Mutations in an antibody Fv directed at ferrous iron transport protein A

Target, ferrous iron transport protein A from Ignisphaera aggregans: MASNSSIATLESLARNTKFKIKDIIAGHGLKQRLLQMGFVPGTEGFVVNNTGGHVVVYIRNSQVGISKGIAKKIYVEIV

Starting Fv: VH: QVQLVQSGAEVKKPGASVKVSCKASGYTFTDYRMHWVRQAPGQGLEWMGEIDPEDGVTNYNEKFNTRVTMTRDTSTSTVYMELSSLRSEDTAVYYCVLRKYDDDELLLIYWGQGTTVTVSS VL: DIQLTQSPSFLSASVGDRVTITCSASTSVYDLEWYQQKPGKAPKLLIYTADELYSGVPSRFSGSGSGTEFTLTISSLQPEDFATYYCHQYNPLSSTFGQGTKLEIK

Modelled complex:
Amino acid sequence: MASNSSIATLESLARNTKFKIKDIIAGHGLKQRLLQMGFVPGTEGFVVNNTGGHVVVYIRNSQVGISKGIAKKIYVEIV
Amino acid sequence: QVQLVQSGAEVKKPGASVKVSCKASGYTFTDYRMHWVRQAPGQGLEWMGEIDPEDGVTNYNEKFNTRVTMTRDTSTSTVYMELSSLRSEDTAVYYCVLRKYDDDELLLIYWGQGTTVTVSS
Amino acid sequence: DIQLTQSPSFLSASVGDRVTITCSASTSVYDLEWYQQKPGKAPKLLIYTADELYSGVPSRFSGSGSGTEFTLTISSLQPEDFATYYCHQYNPLSSTFGQGTKLEIK
């Protein structure tokens, strides 16, 4: 197995996992809204909660909740 | 209606370069990345890289990194793939591929018609 | 880089059979796709995000799996399903195709 961390989706991360945003793979409108909410490549955050129907993260000094469907479109590095 | 129209077939000698174009229409050109995929005769599919036409940022397959250059011209909605130092194993059909999403975030994939590049001495 | 290995590389089956093709990834994959390609034509997408049927694809095609193991199933093989099938993964670092599975109809 390679020693490098693989890219993962935000949806796949457990509580307390630290991450860095790599990319958003979505339509133009959704991508723009996520960028405005602070999901900008290079930005770090961590998962506050990933139970139920949504993922809550701490990013850019705010807690932000997003649906699991949207979280599947946000690719991250685990840091 | 999305269309991807590629330039015509090319015959090249080893050591030369080829530049294939892909003209896009029917959507907002800068909203989505364009990919390039090739297929040698009788072989599988091989991803070469992608370009984001908004800012021109590229991401290349390491196999081609030293020989491939992708560019775009937003005024003509055209993406280019240039492969240098051609070898006989670069003989293939080259496709541009668009991965687009509709308003409901459903994936829509469009392939160009393909450009045959033949490298022979 | 992520490697995708398909099994089997070659498969022969009869009309009406249930056919299963697998794709194994060297590390976790989240956007796994299945393509069908007939000779002389560009590939056509069948399945995306592991289990979502692409528009216009017959319901006899289905995908399943997560992590490193994925499956394409054709529930009742038809004569027009003779083709080569590829799995494909995409992430912001790379895109990879499996080596292909050639399906012949007896």

Numbering is sequential along each chain. Binder residues are labelled heavy or light, and all others belong to the target. The site comprises strand residues I7, A8, T9, K22, D23 and Y75, the I25–A26–G27 loop, and helical residues S12, H28, L30 and K73. All structures and binding effects are computed from models, not measured.

1. Heavy E105Q + light T27N sharply decreases predicted affinity. In the starting design, heavy E105 in CDR-H3 forms a salt bridge with K73, hydrogen-bonds to the G27 backbone and lies against L30, whereas light T27 only grazes M1. The mutant cannot be placed reliably. Loss of the glutamate's charge is the likelier cause, although the mutations are not separated.

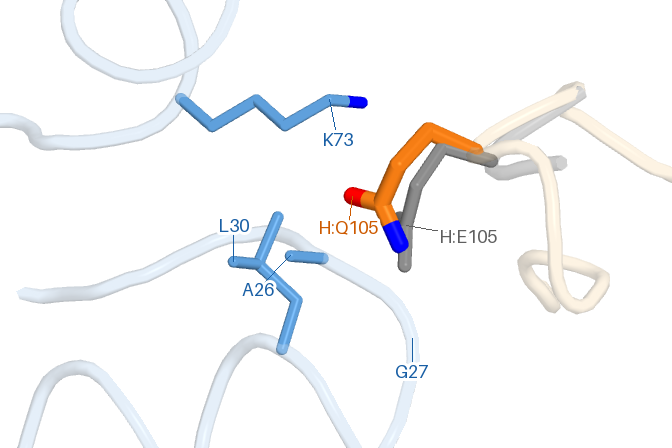
Heavy E105Q overlaid on the earlier pose near A26, G27, L30 and K73, with old side chains gray, new ones orange and target residues blue. Throughout, dashed lines are the polar contacts of just the one model drawn; some don't hold up in repeat predictions, and the text doesn't count them.

2. Owing to heavy D31S + heavy E105L, the modelled complex weakens greatly. Heavy D31 in CDR-H1 rests against H28 beforehand, and no dependable binding mode emerges afterward. Leucine can form neither a salt bridge nor a side-chain hydrogen bond, which again suggests position 105, though the serine may contribute.

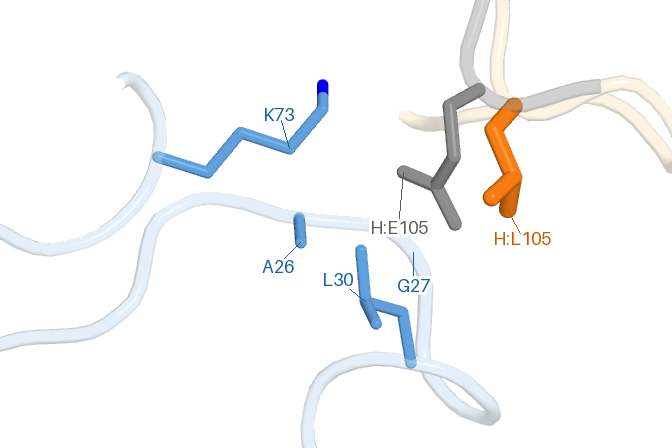
Heavy E105L overlaid on the earlier pose beside A26, G27, L30 and K73.

3. With heavy Y32G in place, the binder is predicted to outperform the starting design, and it becomes the working design. The CDR-H1 tyrosine touches G27, while glycine makes no lasting contact. Heavy D31 also loses H28, and heavy Y101 loses G27. These losses do not explain the gain.

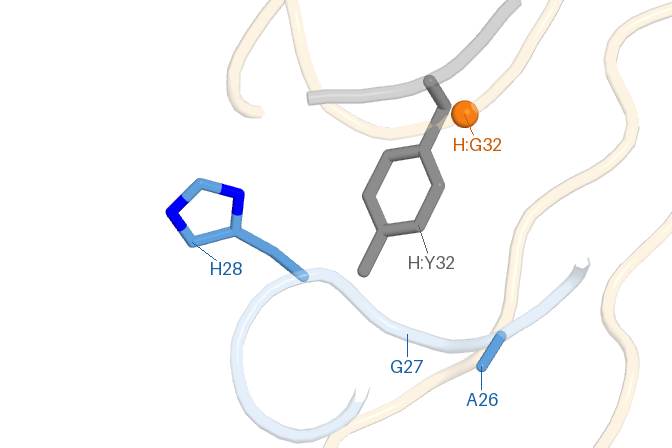
Heavy Y32G near A26, G27 and H28.

4. Light L93E increases predicted affinity and is carried forward. In the working design, this CDR-L3 leucine contacts N4, I7 and K22. Glutamate retains only I7 and approaches the like-charged E77, while light P92 loses contact with I7. A polar residue may suit the surroundings of K22, but the contacts show no clear benefit.

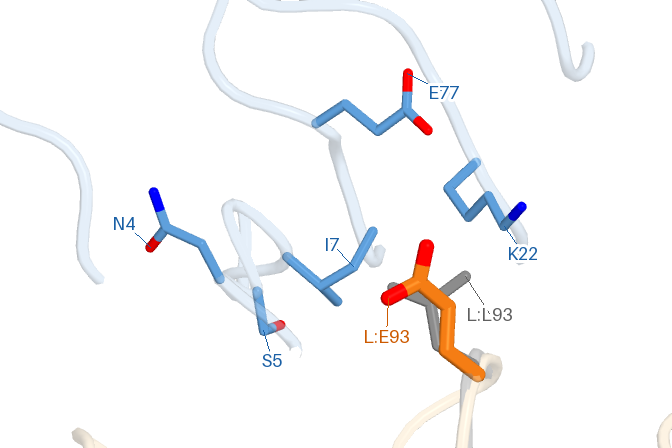
Light L93E among N4, S5, I7, K22 and E77.

5. Owing to heavy G32Y + heavy R33K, the modelled complex strengthens, and both mutations are kept. The restored tyrosine lies against G27 and hydrogen-bonds to the H28 backbone. Lysine preserves the arginine's salt bridge with D23 without its close approach to K31, plausibly easing repulsion. Heavy D31 regains H28, heavy Y101 regains G27, and light E93 forms a salt bridge with K22. Neither mutation can be credited alone.

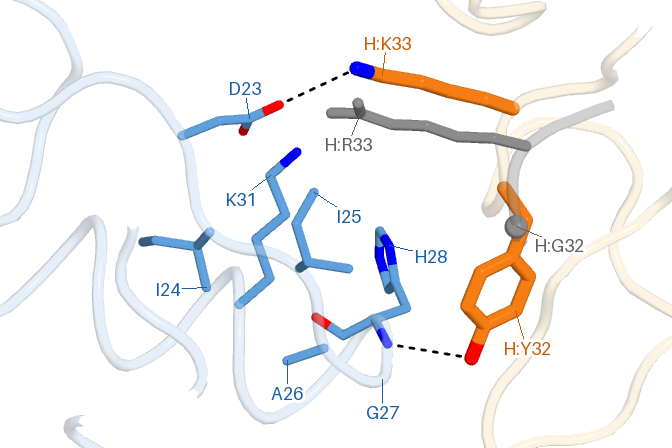
Heavy R33K + heavy G32Y beside D23, the I24–H28 segment and K31.

6. With heavy D31N in place, the binder roughly matches the working design in the prediction, and the mutation is not retained. Asparagine rests against H28 as the similarly shaped aspartate does, suggesting that this contact needs no negative charge.

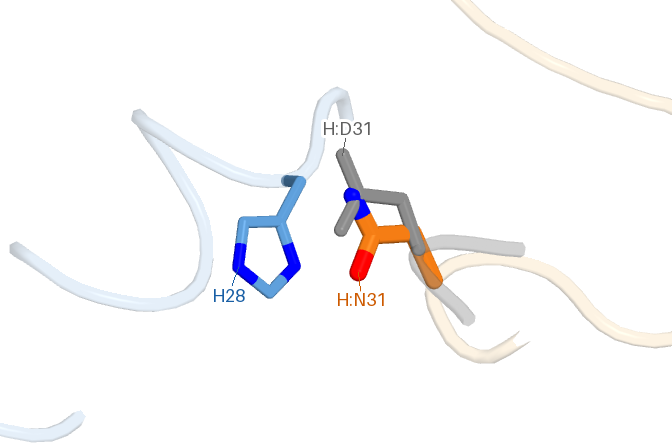
Heavy D31N next to H28.

7. Heavy Y101M greatly lowers predicted affinity. This CDR-H3 tyrosine covers I25, A26 and G27, and the methionine mutant has no well-defined pose. A broad, rigid ring probably fits this loop of small and nonpolar residues better than a narrow, flexible chain.

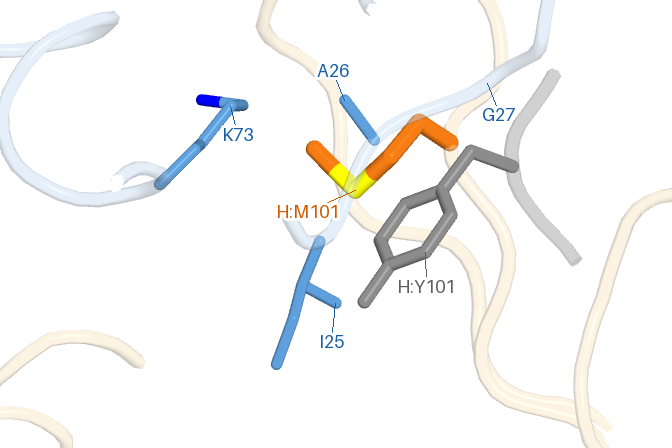
Heavy Y101M near I25, A26, G27 and K73.

8. After light S94T, the modelled complex stays about as strong as before, and the working design is unchanged. Neither residue at this CDR-L3 position consistently touches the target, so the added methyl group appears to matter little.

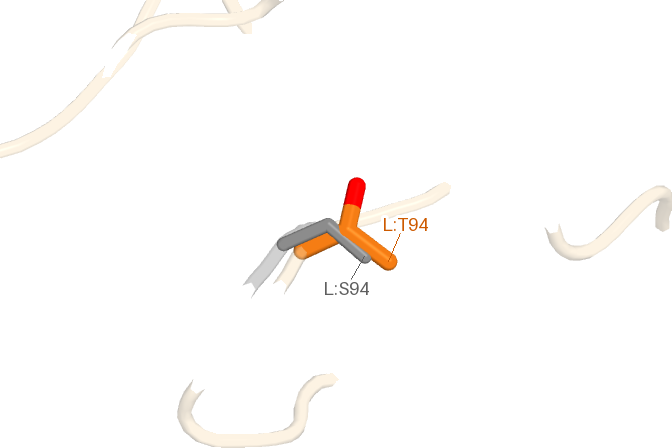
Light S94T, with no target residue close enough to show.

9. With heavy E105T in place, the binder is predicted to underperform the working design. Threonine keeps contact with A26 and K73, but a hydrogen bond to K73 replaces the salt bridge. The L30 contact and the G27 backbone bond disappear, and heavy Y32 and heavy Y101 both lose G27. This single mutation suggests that glutamate's reach and charge help seat the neighboring residues as well.

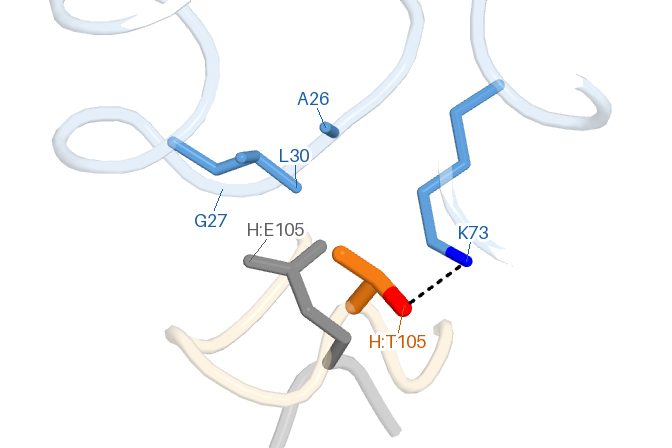
Heavy E105T beside A26, G27, L30 and K73.

10. Light Y30M + light P92H sharply reduces predicted affinity. Light Y30 in CDR-L1 spans A8, T9 and S12, and light P92 in CDR-L3 fits against D23, I25 and Y75. The mutant's position on the target is uncertain. Losing the flat aromatic surface, replacing the compact proline, or both could be responsible.

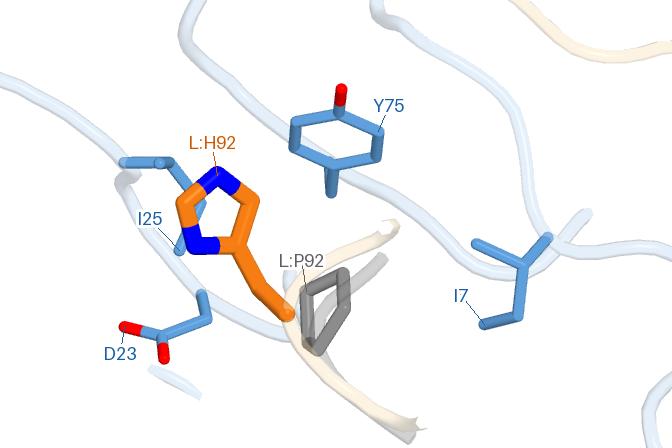
Light P92H overlaid on the earlier pose near I7, D23, I25 and Y75.

11. Owing to heavy K33P, the modelled complex weakens severely. Lysine pairs with D23, whereas the proline mutant yields no reliable pose. Proline lacks the positive charge common to lysine and arginine, and it may also distort the CDR-H1 backbone.

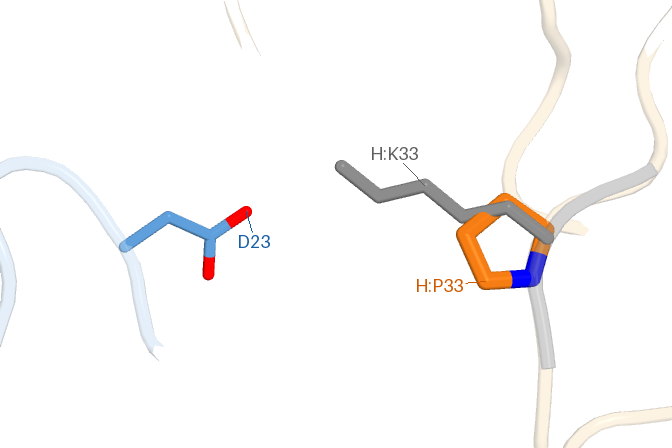
Heavy K33P overlaid on the earlier pose beside D23.

12. With light Y90G in place, the binder is predicted to fall far below the working design. The CDR-L3 tyrosine lies against I25, and no convincing arrangement is found with glycine. Removing the ring probably uncovers this hydrophobic target residue and may loosen the binder loop.

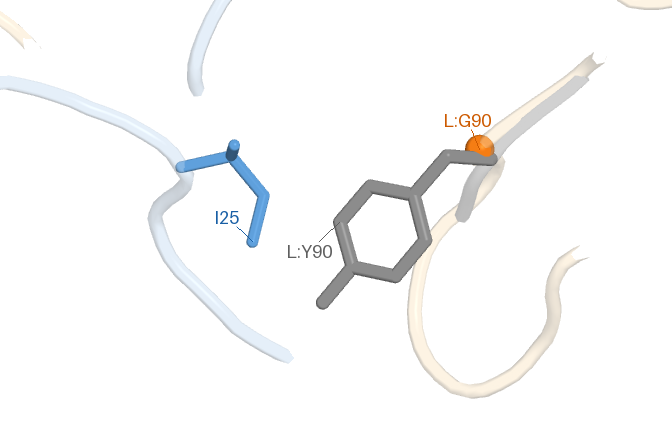
Light Y90G overlaid on the earlier pose beside I25.

13. Heavy D31N + heavy L106K increases predicted affinity, and the pair enters the working design. Asparagine maintains the H28 contact, while neither leucine nor lysine at CDR-H3 position 106 steadily touches the target. Because heavy D31N alone has little effect on the same background, the gain probably depends on heavy L106K, alone or in combination. The contacts do not reveal how.

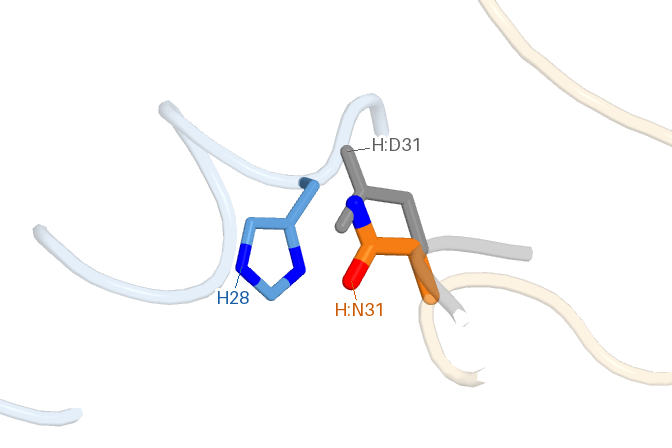
Heavy D31N next to H28.

14. Owing to heavy E105R, the modelled complex becomes much weaker. Glutamate engages A26, G27, L30 and K73, but the arginine mutant cannot be positioned with confidence. Charge reversal would replace attraction to K73 with repulsion, consistent with the losses in every other mutant lacking this glutamate.

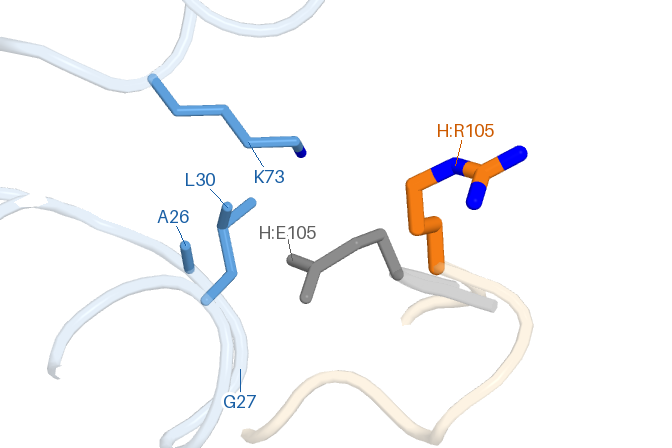
Heavy E105R overlaid on the earlier pose near A26, G27, L30 and K73.

15. With heavy L108R + light S94T in place, the binder is predicted to perform about as well as the working design, and neither mutation is kept. Both positions lack stable target contacts before and after, which may explain why even a new charge in CDR-H3 is tolerated.

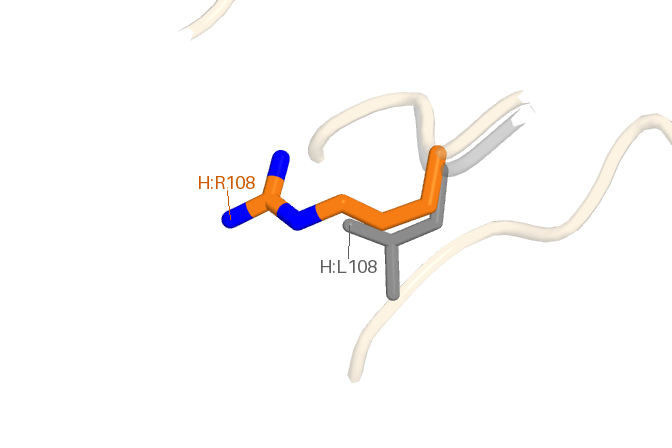
Heavy L108R, with no target residue close enough to show.

16. Light S94T alone leaves predicted affinity essentially unaltered and is not adopted. On this newer background, serine and threonine again make no persistent contact with the target.

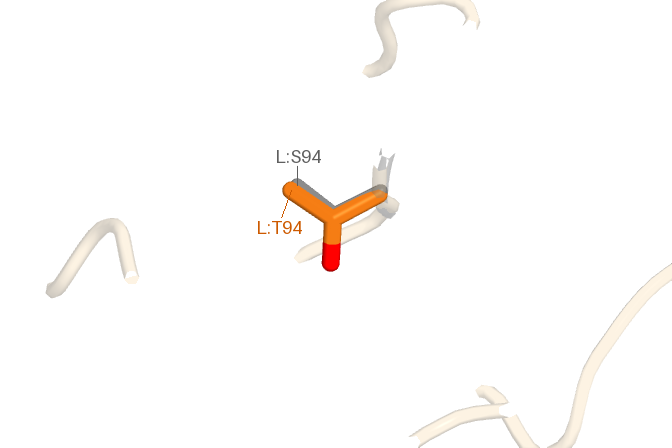
Light S94T, with no target residue near enough to draw.

The best design is mutant 13, which differs from the start by heavy D31N + heavy R33K + heavy L106K + light L93E. It is predicted to bind far better than the starting Fv, with a confidently modelled interface.

Final Fv: VH: QVQLVQSGAEVKKPGASVKVSCKASGYTFTNYKMHWVRQAPGQGLEWMGEIDPEDGVTNYNEKFNTRVTMTRDTSTSTVYMELSSLRSEDTAVYYCVLRKYDDDEKLLIYWGQGTTVTVSS VL: DIQLTQSPSFLSASVGDRVTITCSASTSVYDLEWYQQKPGKAPKLLIYTADELYSGVPSRFSGSGSGTEFTLTISSLQPEDFATYYCHQYNPESSTFGQGTKLEIK

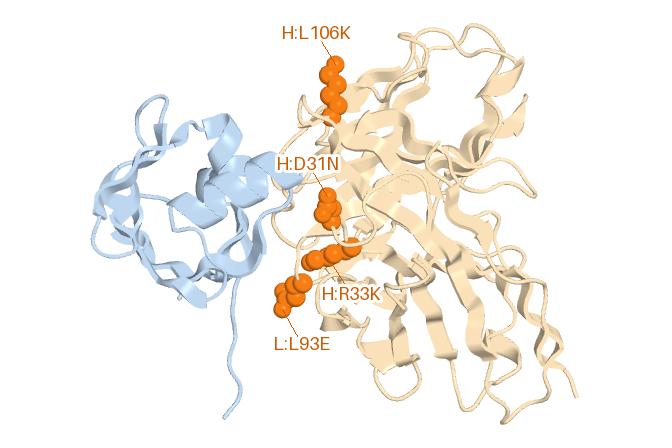
The final complex, with the target pale blue, the binder pale orange and side chains that differ from the start as orange spheres.

For this target, the predictions favor aromatic cover of the I25–G27 loop, flanked by two salt bridges. Heavy Y101 and light Y90 supply the rings, heavy E105 reaches K73 and the G27 backbone, and a positive residue at heavy 33 pairs with D23, with lysine avoiding arginine's approach to K31. Light Y30 over A8, T9 and S12 and light P92 against I25 and Y75 are best retained, although they are tested only together. Light N91 contacts I7 and Y75 but is untested.

Other positions appear more permissive. Heavy 31 accepts aspartate or asparagine, heavy 32 tolerates glycine, and light 94 takes serine or threonine. Lysine at heavy 106 and glutamate at light 93 are favored without a clear explanation, since the salt bridge from light E93 to K22 is absent from the final model. The predictions argue against neutral or positive replacements at heavy 105, proline at heavy 33, and loss of either ring that contacts I25.